Designing a minibinder against HypA

How does a small protein hold on to an exposed strand and the helix beside it? The strand offers backbone hydrogen bonds, and the surface between strand and helix is largely nonpolar, but charged side chains of both signs line the rim. A partner has to reckon with all of these at once.

Our target is the hydrogenase maturation factor HypA from Paraburkholderia, and our binder has 69 residues. Every structure and binding effect here is a computed prediction, and nothing has been measured.

The target sequence: MHEMSLAQSIRDLIEGEARRNCYRRIREVELEVGQLANVDTSALRFALDVALRGSVASGSAVTIHEPPGHAWCMRCAGTVEVRRRGEGCPACGSYQLAVTDGDQMRVVGMVVD

The starting binder: QPERVDFSRDDPRSRLLLFEAEGRYRAVARYVSPNEARVFVYDRDGRLRYVYVFRRINGRWVSVSERRF

Structure prediction before any mutation:
């Protein structure tokens, strides 16, 4: 499951930062996972609960923001909201869409001791 | 007193997570120094497809090179 691999990569990232700066504990982790990022956030949350065990982030509070997706519809000549990759334009049904926003996958920040 | 630590959008590890979220790639980030990192992006067959070089300039990470294969 790629959410478990992604969770491990997140652990490596935040542990690396903690080690570089000598943080003793990570209390909170804030993520941004766009609705178009092809990530199941429920699965990611479960995977993180498992992957963070035994780390400086064990038991941390995880917040996941899920910003909406937007794409330029070439037929409508305008920006439309899209909820999943592969959906057609909600206004006209066209698949001539260029994603402009909502595909983020990143650590926004963390709260440390 | 807890401390808030923010990550830049341009952090090389953000690029790594973006590729891994696609599910078609495996990516590895390596620090060459405190101010230089590289992200190696492999396809599912293990072939190297991209290498990004990032440098930290004035406290901010900047992508300075992309090589495609």
């Amino acid at each position: 499951m790629h959410e478990m691999s992604l969770a491990q990569s997140i652990r490596d990232l935040i542990e690396g930062e903690a080690r570089r700066n000598c943080y003793r504990r990570i209390r909170e982790v804030e993520l941004e996972v766009g609705q178009l990022a092809n990530v199941d956030t429920s699965a990611l949350r479960f995977a993180l609960d498992v992957a963070l065990r035994g780390s400086v982030a064990s038991g941390s509070a995880v917040t996941i923001h899920e910003p909406p997706g937007h794409a330029w519809c070439m037929r409508c000549a305008g920006t439309v909201e899209v909820r999943r990759r592969g959906e057609g334009c909600p206004a006209c049904g066209s698949y001539q869409l260029a994603v402009t926003d909502g595909d983020q996958m990143r650590v926004v920040g963390m709260v440390v001791d | 007193q807890p401390e808030r630590v923010d990550f830049s959008r341009d952090d090389p590890r953000s690029r790594l997570l973006l590729f891994e979220a696609e599910g078609r790639y495996r990516a590895v980030a390596r620090y060459v120094s405190p101010n230089e990192a590289r992200v190696f992006v492999y396809d599912r067959d293990g072939r190297l497809r991209y290498v990004y070089v990032f440098r930290r300039i004035n406290g901010r990470w900047v992508s300075v090179s992309e090589r495609r294969f």

At the outset, the binder's first strand pairs with the target's, with E3, V5 and F7 making backbone hydrogen bonds to target V112, M110 and V108 respectively. The binder's helix lies across the neighbouring surface. Each trial changes the best design so far, which we call the template, and edits always name binder residues.

We begin with L17->M/A21->F. Binder L17 sits in the helix against target L6, S9, I10, L13, M105 and R106, while A21, a turn along, rests on target M105. The modelled interaction gets much weaker, and the variant has no reliable placement on the target. Both replacements are nonpolar, so shape or bulk may be the difficulty, though we cannot separate the two edits.

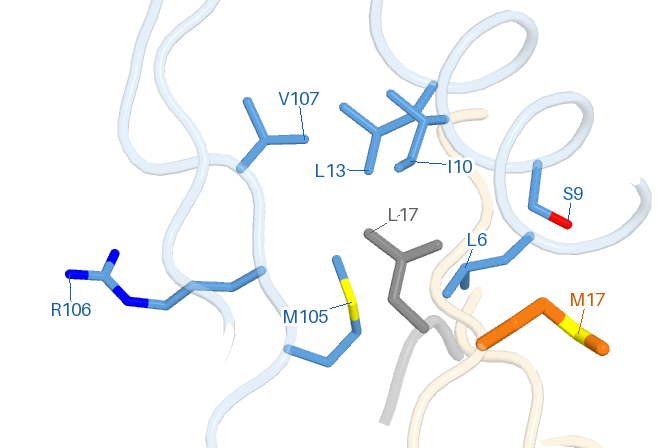
L17->M overlaid on the template's pose near target L6, I10, L13 and M105, with the old side chain gray, the new one orange and target residues blue. Only one of the repeated predictions is pictured each time, with dashes for its possible hydrogen bonds; only those that persist from model to model count as bonds in the text.

Next comes R9->S/E22->R/N35->D. The binder's loop residue R9 forms a salt bridge with target E32 and lies against the like-charged target R106. Binder E22 grazes target N38, and N35 has no lasting contact. This combination is expected to reduce affinity. The new R22 makes a salt bridge to target D103, but the serine only brushes R106, and D35 stays clear. Perhaps the new ion pair is a poor trade for the lost one.

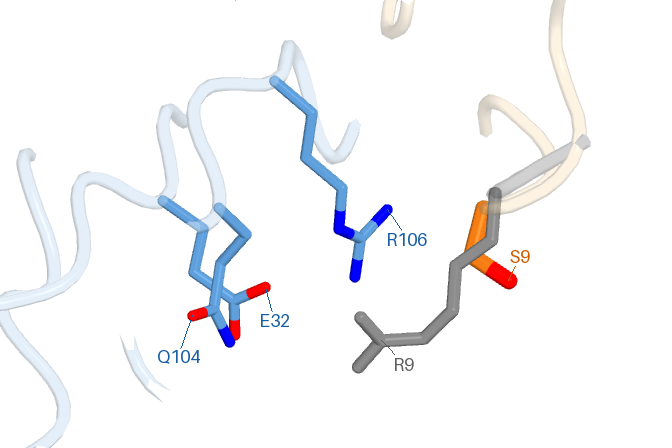
R9->S beside target E32, Q104 and R106.

Trial 3 is R4->E/L17->E/A21->R. On the binder's strand, R4 pairs with target E30 and covers target G109, while L17 and A21 meet the nonpolar patch. The modelled interaction gets far weaker, leaving no trustworthy complex. Plausibly an acid facing E30 is repelled, and charges on that patch are costly to strip of water.

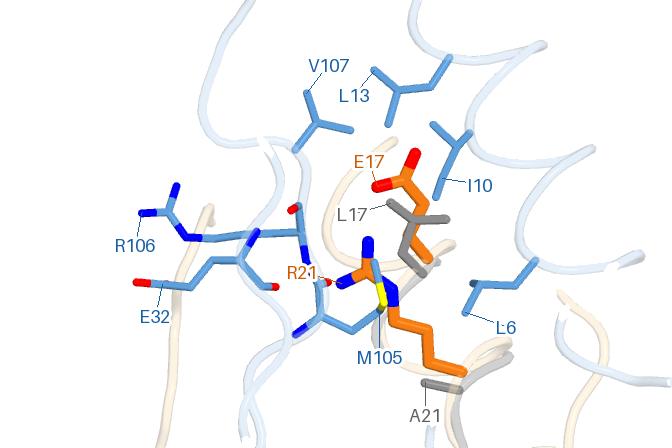
L17->E/A21->R overlaid on the template's pose near target L6, I10, L13 and M105.

In R4->E/R9->P/E20->D, we change the partners of target E30 and E32, along with the helix glutamate that hydrogen-bonds to target S9. A large loss of affinity is predicted, and the binding mode becomes uncertain. Neither arginine's salt bridge can survive, and aspartate has a shorter reach than glutamate, so any of these edits could contribute.

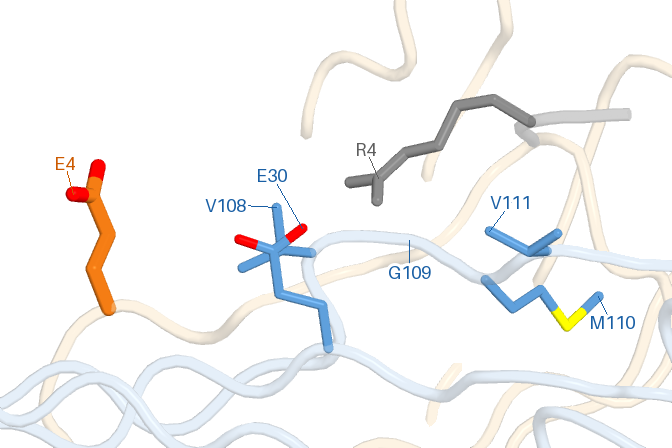
R4->E overlaid on the template's pose near target E30 and G109.

Now consider F7->L/Y31->H. Binder F7 spans the target's helix and strand, touching L13, E17 and V107 through M110, whereas binder Y31 just skims target R20. The modelled interaction weakens sharply, with no dependable pose. Leucine may be too small to fill the ring's space, although the histidine could also disturb the binder's own sheet.

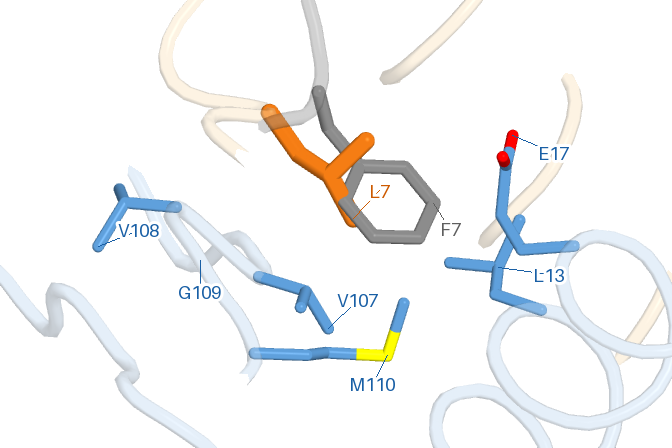
F7->L among target L13, E17, V107 and M110.

Trial 6 brings R4->K/S14->N/Y52->F. Binder R4 holds its salt bridge to target E30, S14 in the helix lightly touches target M105 and R106, and Y52 makes no steady contact. These edits are expected to enhance affinity greatly, and the variant becomes the template.

The new N14 lies against target R106 and hydrogen-bonds to the backbone of target V107. Meanwhile K4 gives up the salt bridge and only grazes target M110, and F52 stays off the target. Binder P2 also loses target R27, and binder L17 loses target L13 and M105. The asparagine is the likeliest source of the gain, since its amide reaches a backbone group that serine did not, but it is not tested alone.

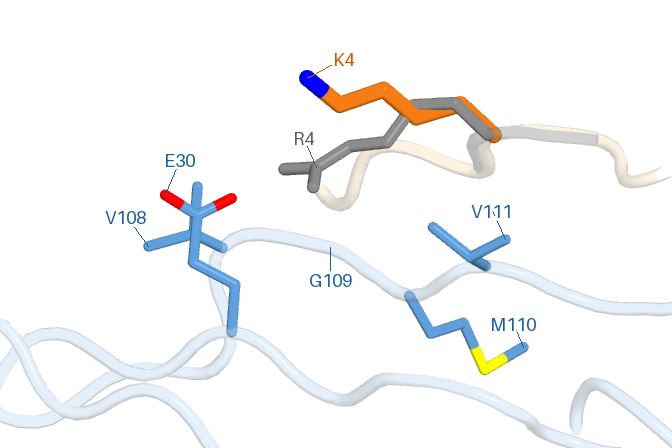
R4->K near target E30, G109 and M110.

On this template we try R13->E/L17->N/L18->E. Binder R13 leans on target L13 and pairs with target E17, close to the like charge of target R20. Binder L17 now contacts target S9 and I10, and L18 brushes target D103 and M105. The modelled interaction gets much weaker, and no convincing arrangement emerges. Acids near the target's E17 and D103, together with the loss of nonpolar surface, could account for it.

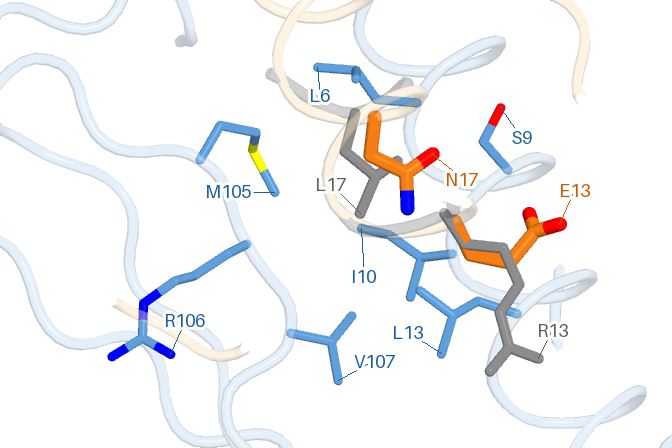
L17->N/R13->E overlaid on the template's pose near target S9, I10 and L13.

Trial 8 is K4->R/F19->Y. The lysine has only its glancing contact with target M110, and binder F19 has no steady partner. The modelled interaction gets stronger, so both edits go into the template. R4 regains target E30 and G109, binder P2 returns to target R27, and Y19 remains out of contact. Arginine's broad guanidinium group probably engages E30 better than lysine's amine, though the tyrosine may play a part.

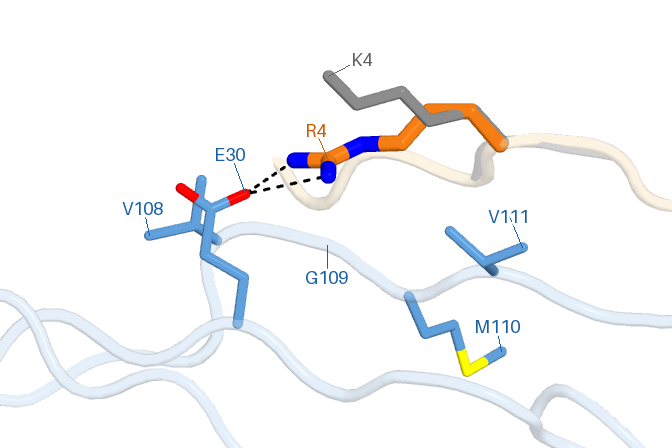
K4->R near target E30, G109 and M110.

What about A21->H on its own? This alanine nestles against target L6 and M105, and its backbone hydrogen-bonds to target H2. The edit is expected to reduce affinity severely, and the binder can no longer be placed with confidence. The natural inference is that there is little room here, which fits the earlier variants carrying phenylalanine and arginine.

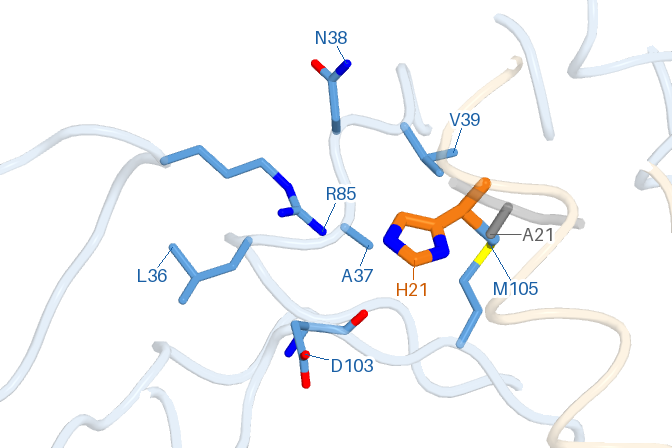
A21->H near target N38, V39, D103 and M105.

Another single edit, E20->A, replaces the glutamate that hydrogen-bonds to target S9. Here the modelled interaction gets far weaker. The alanine touches target L6, and binder L17 picks up target M105 and R106, but binder A21 loses M105 and binder E22 loses a backbone hydrogen bond to target N38. The glutamate seems to help seat the helix, a job that added nonpolar contact does not replace.

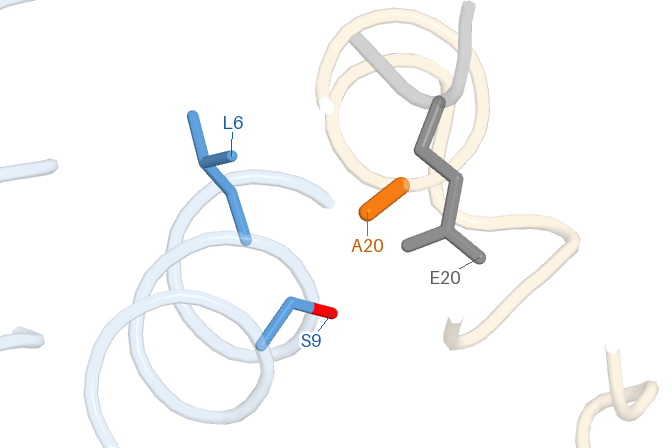
E20->A beside target L6 and S9.

Trial 11 combines E3->F/L17->F. Besides its strand pairing, binder E3 touches target V112 and Y23 and hydrogen-bonds to that tyrosine. Binder L17 lies on target S9 and I10. Predicted affinity falls steeply, and the pose is unresolved. A ring at 17 may crowd the two helices, while a ring at 3 lacks the polar tip that could bond to Y23.

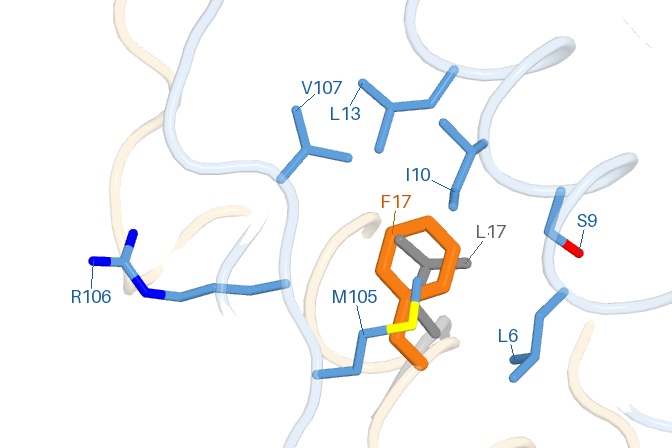
L17->F among target L6, S9, I10 and L13.

Then comes R68->E, which reverses a charge on the binder's last strand, where the arginine has no steady target contact. It is expected to enhance affinity, and we carry it forward. The glutamate makes no steady contact either, so the interface does not explain the gain. Overall charge or the binder's own fold might be involved.

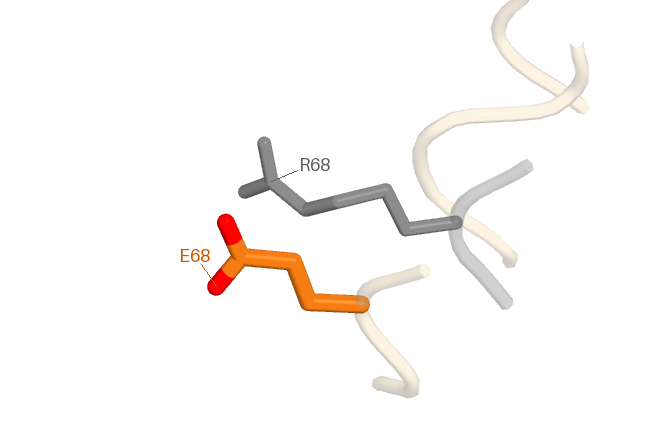
R68->E, with no target residue near enough to be drawn.

Trial 13 is P2->W/L17->F/A21->L. Binder P2 skims target R27 and V111 through D113, L17 contacts target S9, I10 and L13, and A21 meets target L6 and M105. The modelled interaction becomes much weaker, without a credible bound structure. Every edit adds bulk, and crowding under the helix would agree with what we saw at 21 alone.

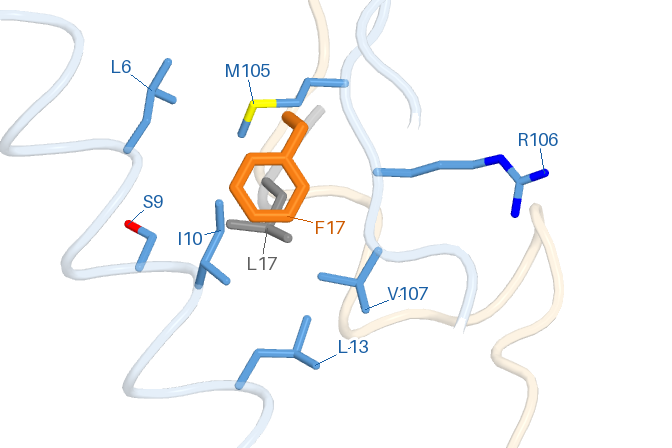
L17->F near target S9, I10, L13 and M105.

With R9->P, we change only the arginine that pairs with target E32 and lies along target R106. This is expected to reduce affinity substantially. Proline still touches R106, and binder L17 gains target L6, but the salt bridge is gone. That loss fits the serine variant too, and proline may additionally strain the loop.

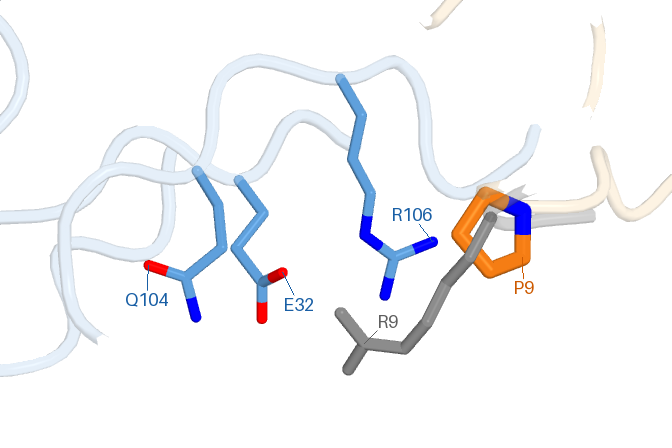
R9->P beside target E32, Q104 and R106.

Next is R9->Q/N14->M/A21->V. These binder positions supply, in order, the salt bridge to target E32, the hydrogen bond to target V107, and the close fit against target L6 and M105. The modelled interaction gets far weaker, and the binder's position is left in doubt. Glutamine lacks the charge, methionine lacks the amide, and valine is bulkier, so there are several possible causes.

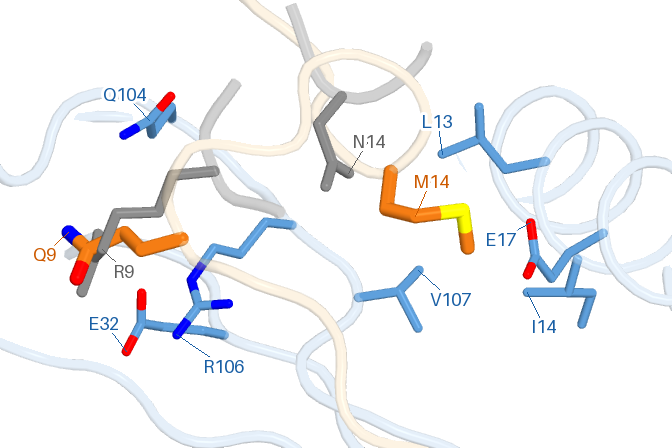
N14->M/R9->Q near target E32, R106 and V107.

In E3->Q/L17->F/E20->S, binder E3 starts out against target V112, and L17 against target S9, I10 and L13. Binder E20 now hydrogen-bonds to target S5, S9 and the backbone of L6, also touching that leucine. A large drop in affinity is expected, with no reliable complex to inspect. Serine is probably too short for the glutamate's bonds, and the ring at 17 is again a suspect.

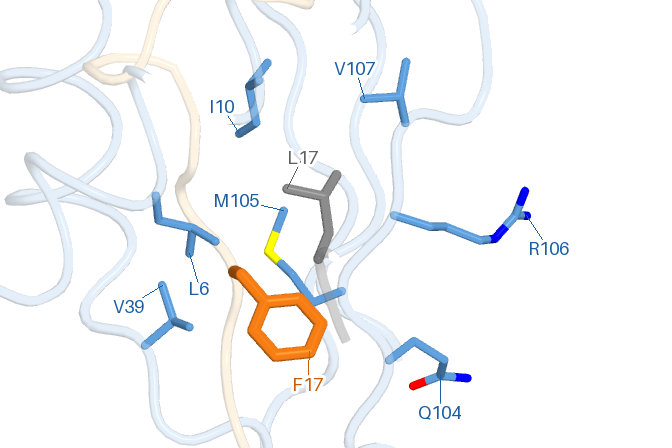
L17->F overlaid on the template's pose near target L6, I10 and M105.

Trial 17 is R4->I/L17->F/R56->Y. Binder R4 engages target E30 and G109, L17 keeps its contacts on the target's helix, and R56 sits near the like-charged target R20. The modelled interaction gets much weaker, and no pose can be trusted. Any relief of repulsion at 56 is presumably outweighed by the lost salt bridge, the larger residue at 17, or both.

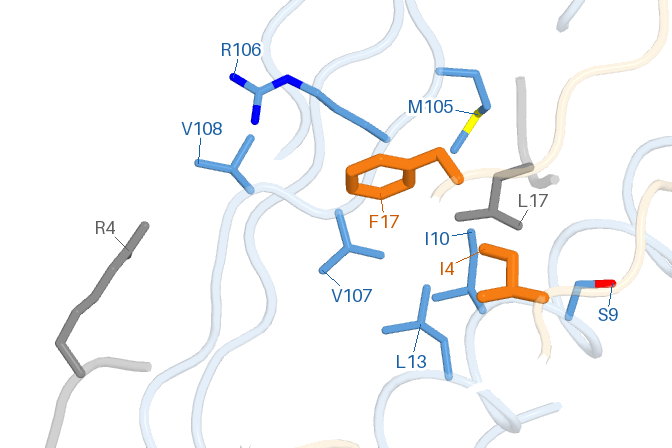
L17->F/R4->I overlaid on the template's pose near target I10, L13 and V108.

The best design is therefore the template from trial 12, which differs from the start by S14->N/F19->Y/Y52->F/R68->E. Its interface is modelled with confidence, and its predicted binding is far stronger than the starting binder's.

Its sequence: QPERVDFSRDDPRNRLLLYEAEGRYRAVARYVSPNEARVFVYDRDGRLRYVFVFRRINGRWVSVSEREF

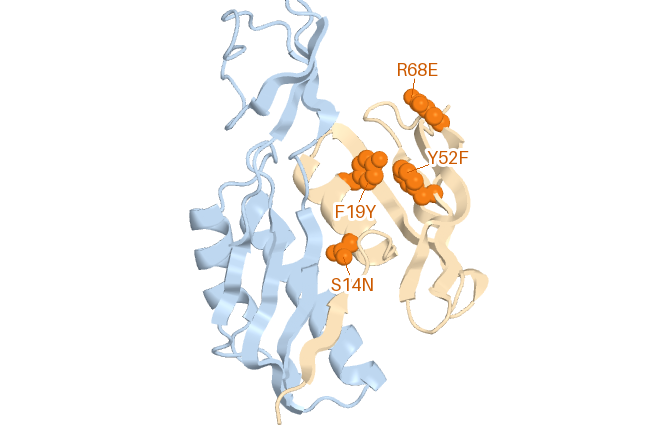
The final complex, with the target pale blue, the binder pale orange and the side chains that differ from the start as orange spheres.

So what does this target want? The predictions favor a binder strand paired with the target's through positions 3, 5 and 7, with valine at 5 against target Y23, M110 and V112, and phenylalanine at 7 bridging strand and helix. They favor arginines at 4, 9 and 13, facing target E30, E32 and E17. On the binder's helix, they favor asparagine at 14 for the target's V107 backbone, leucine at 17 against its helix, a long hydrogen-bonding glutamate at 20 for its S5 and S9, and a small alanine at 21 against its L6 and M105.

Single edits give the clearest warnings, against proline at 9, alanine at 20 and histidine at 21. The evidence for positions 4, 7, 13, 14 and 17 comes from combined edits, and position 5 is never varied. Within those limits, the predictions argue against acids facing the target's glutamates, against shortening the side chain at 20, and against added bulk or charge at 17 and 21.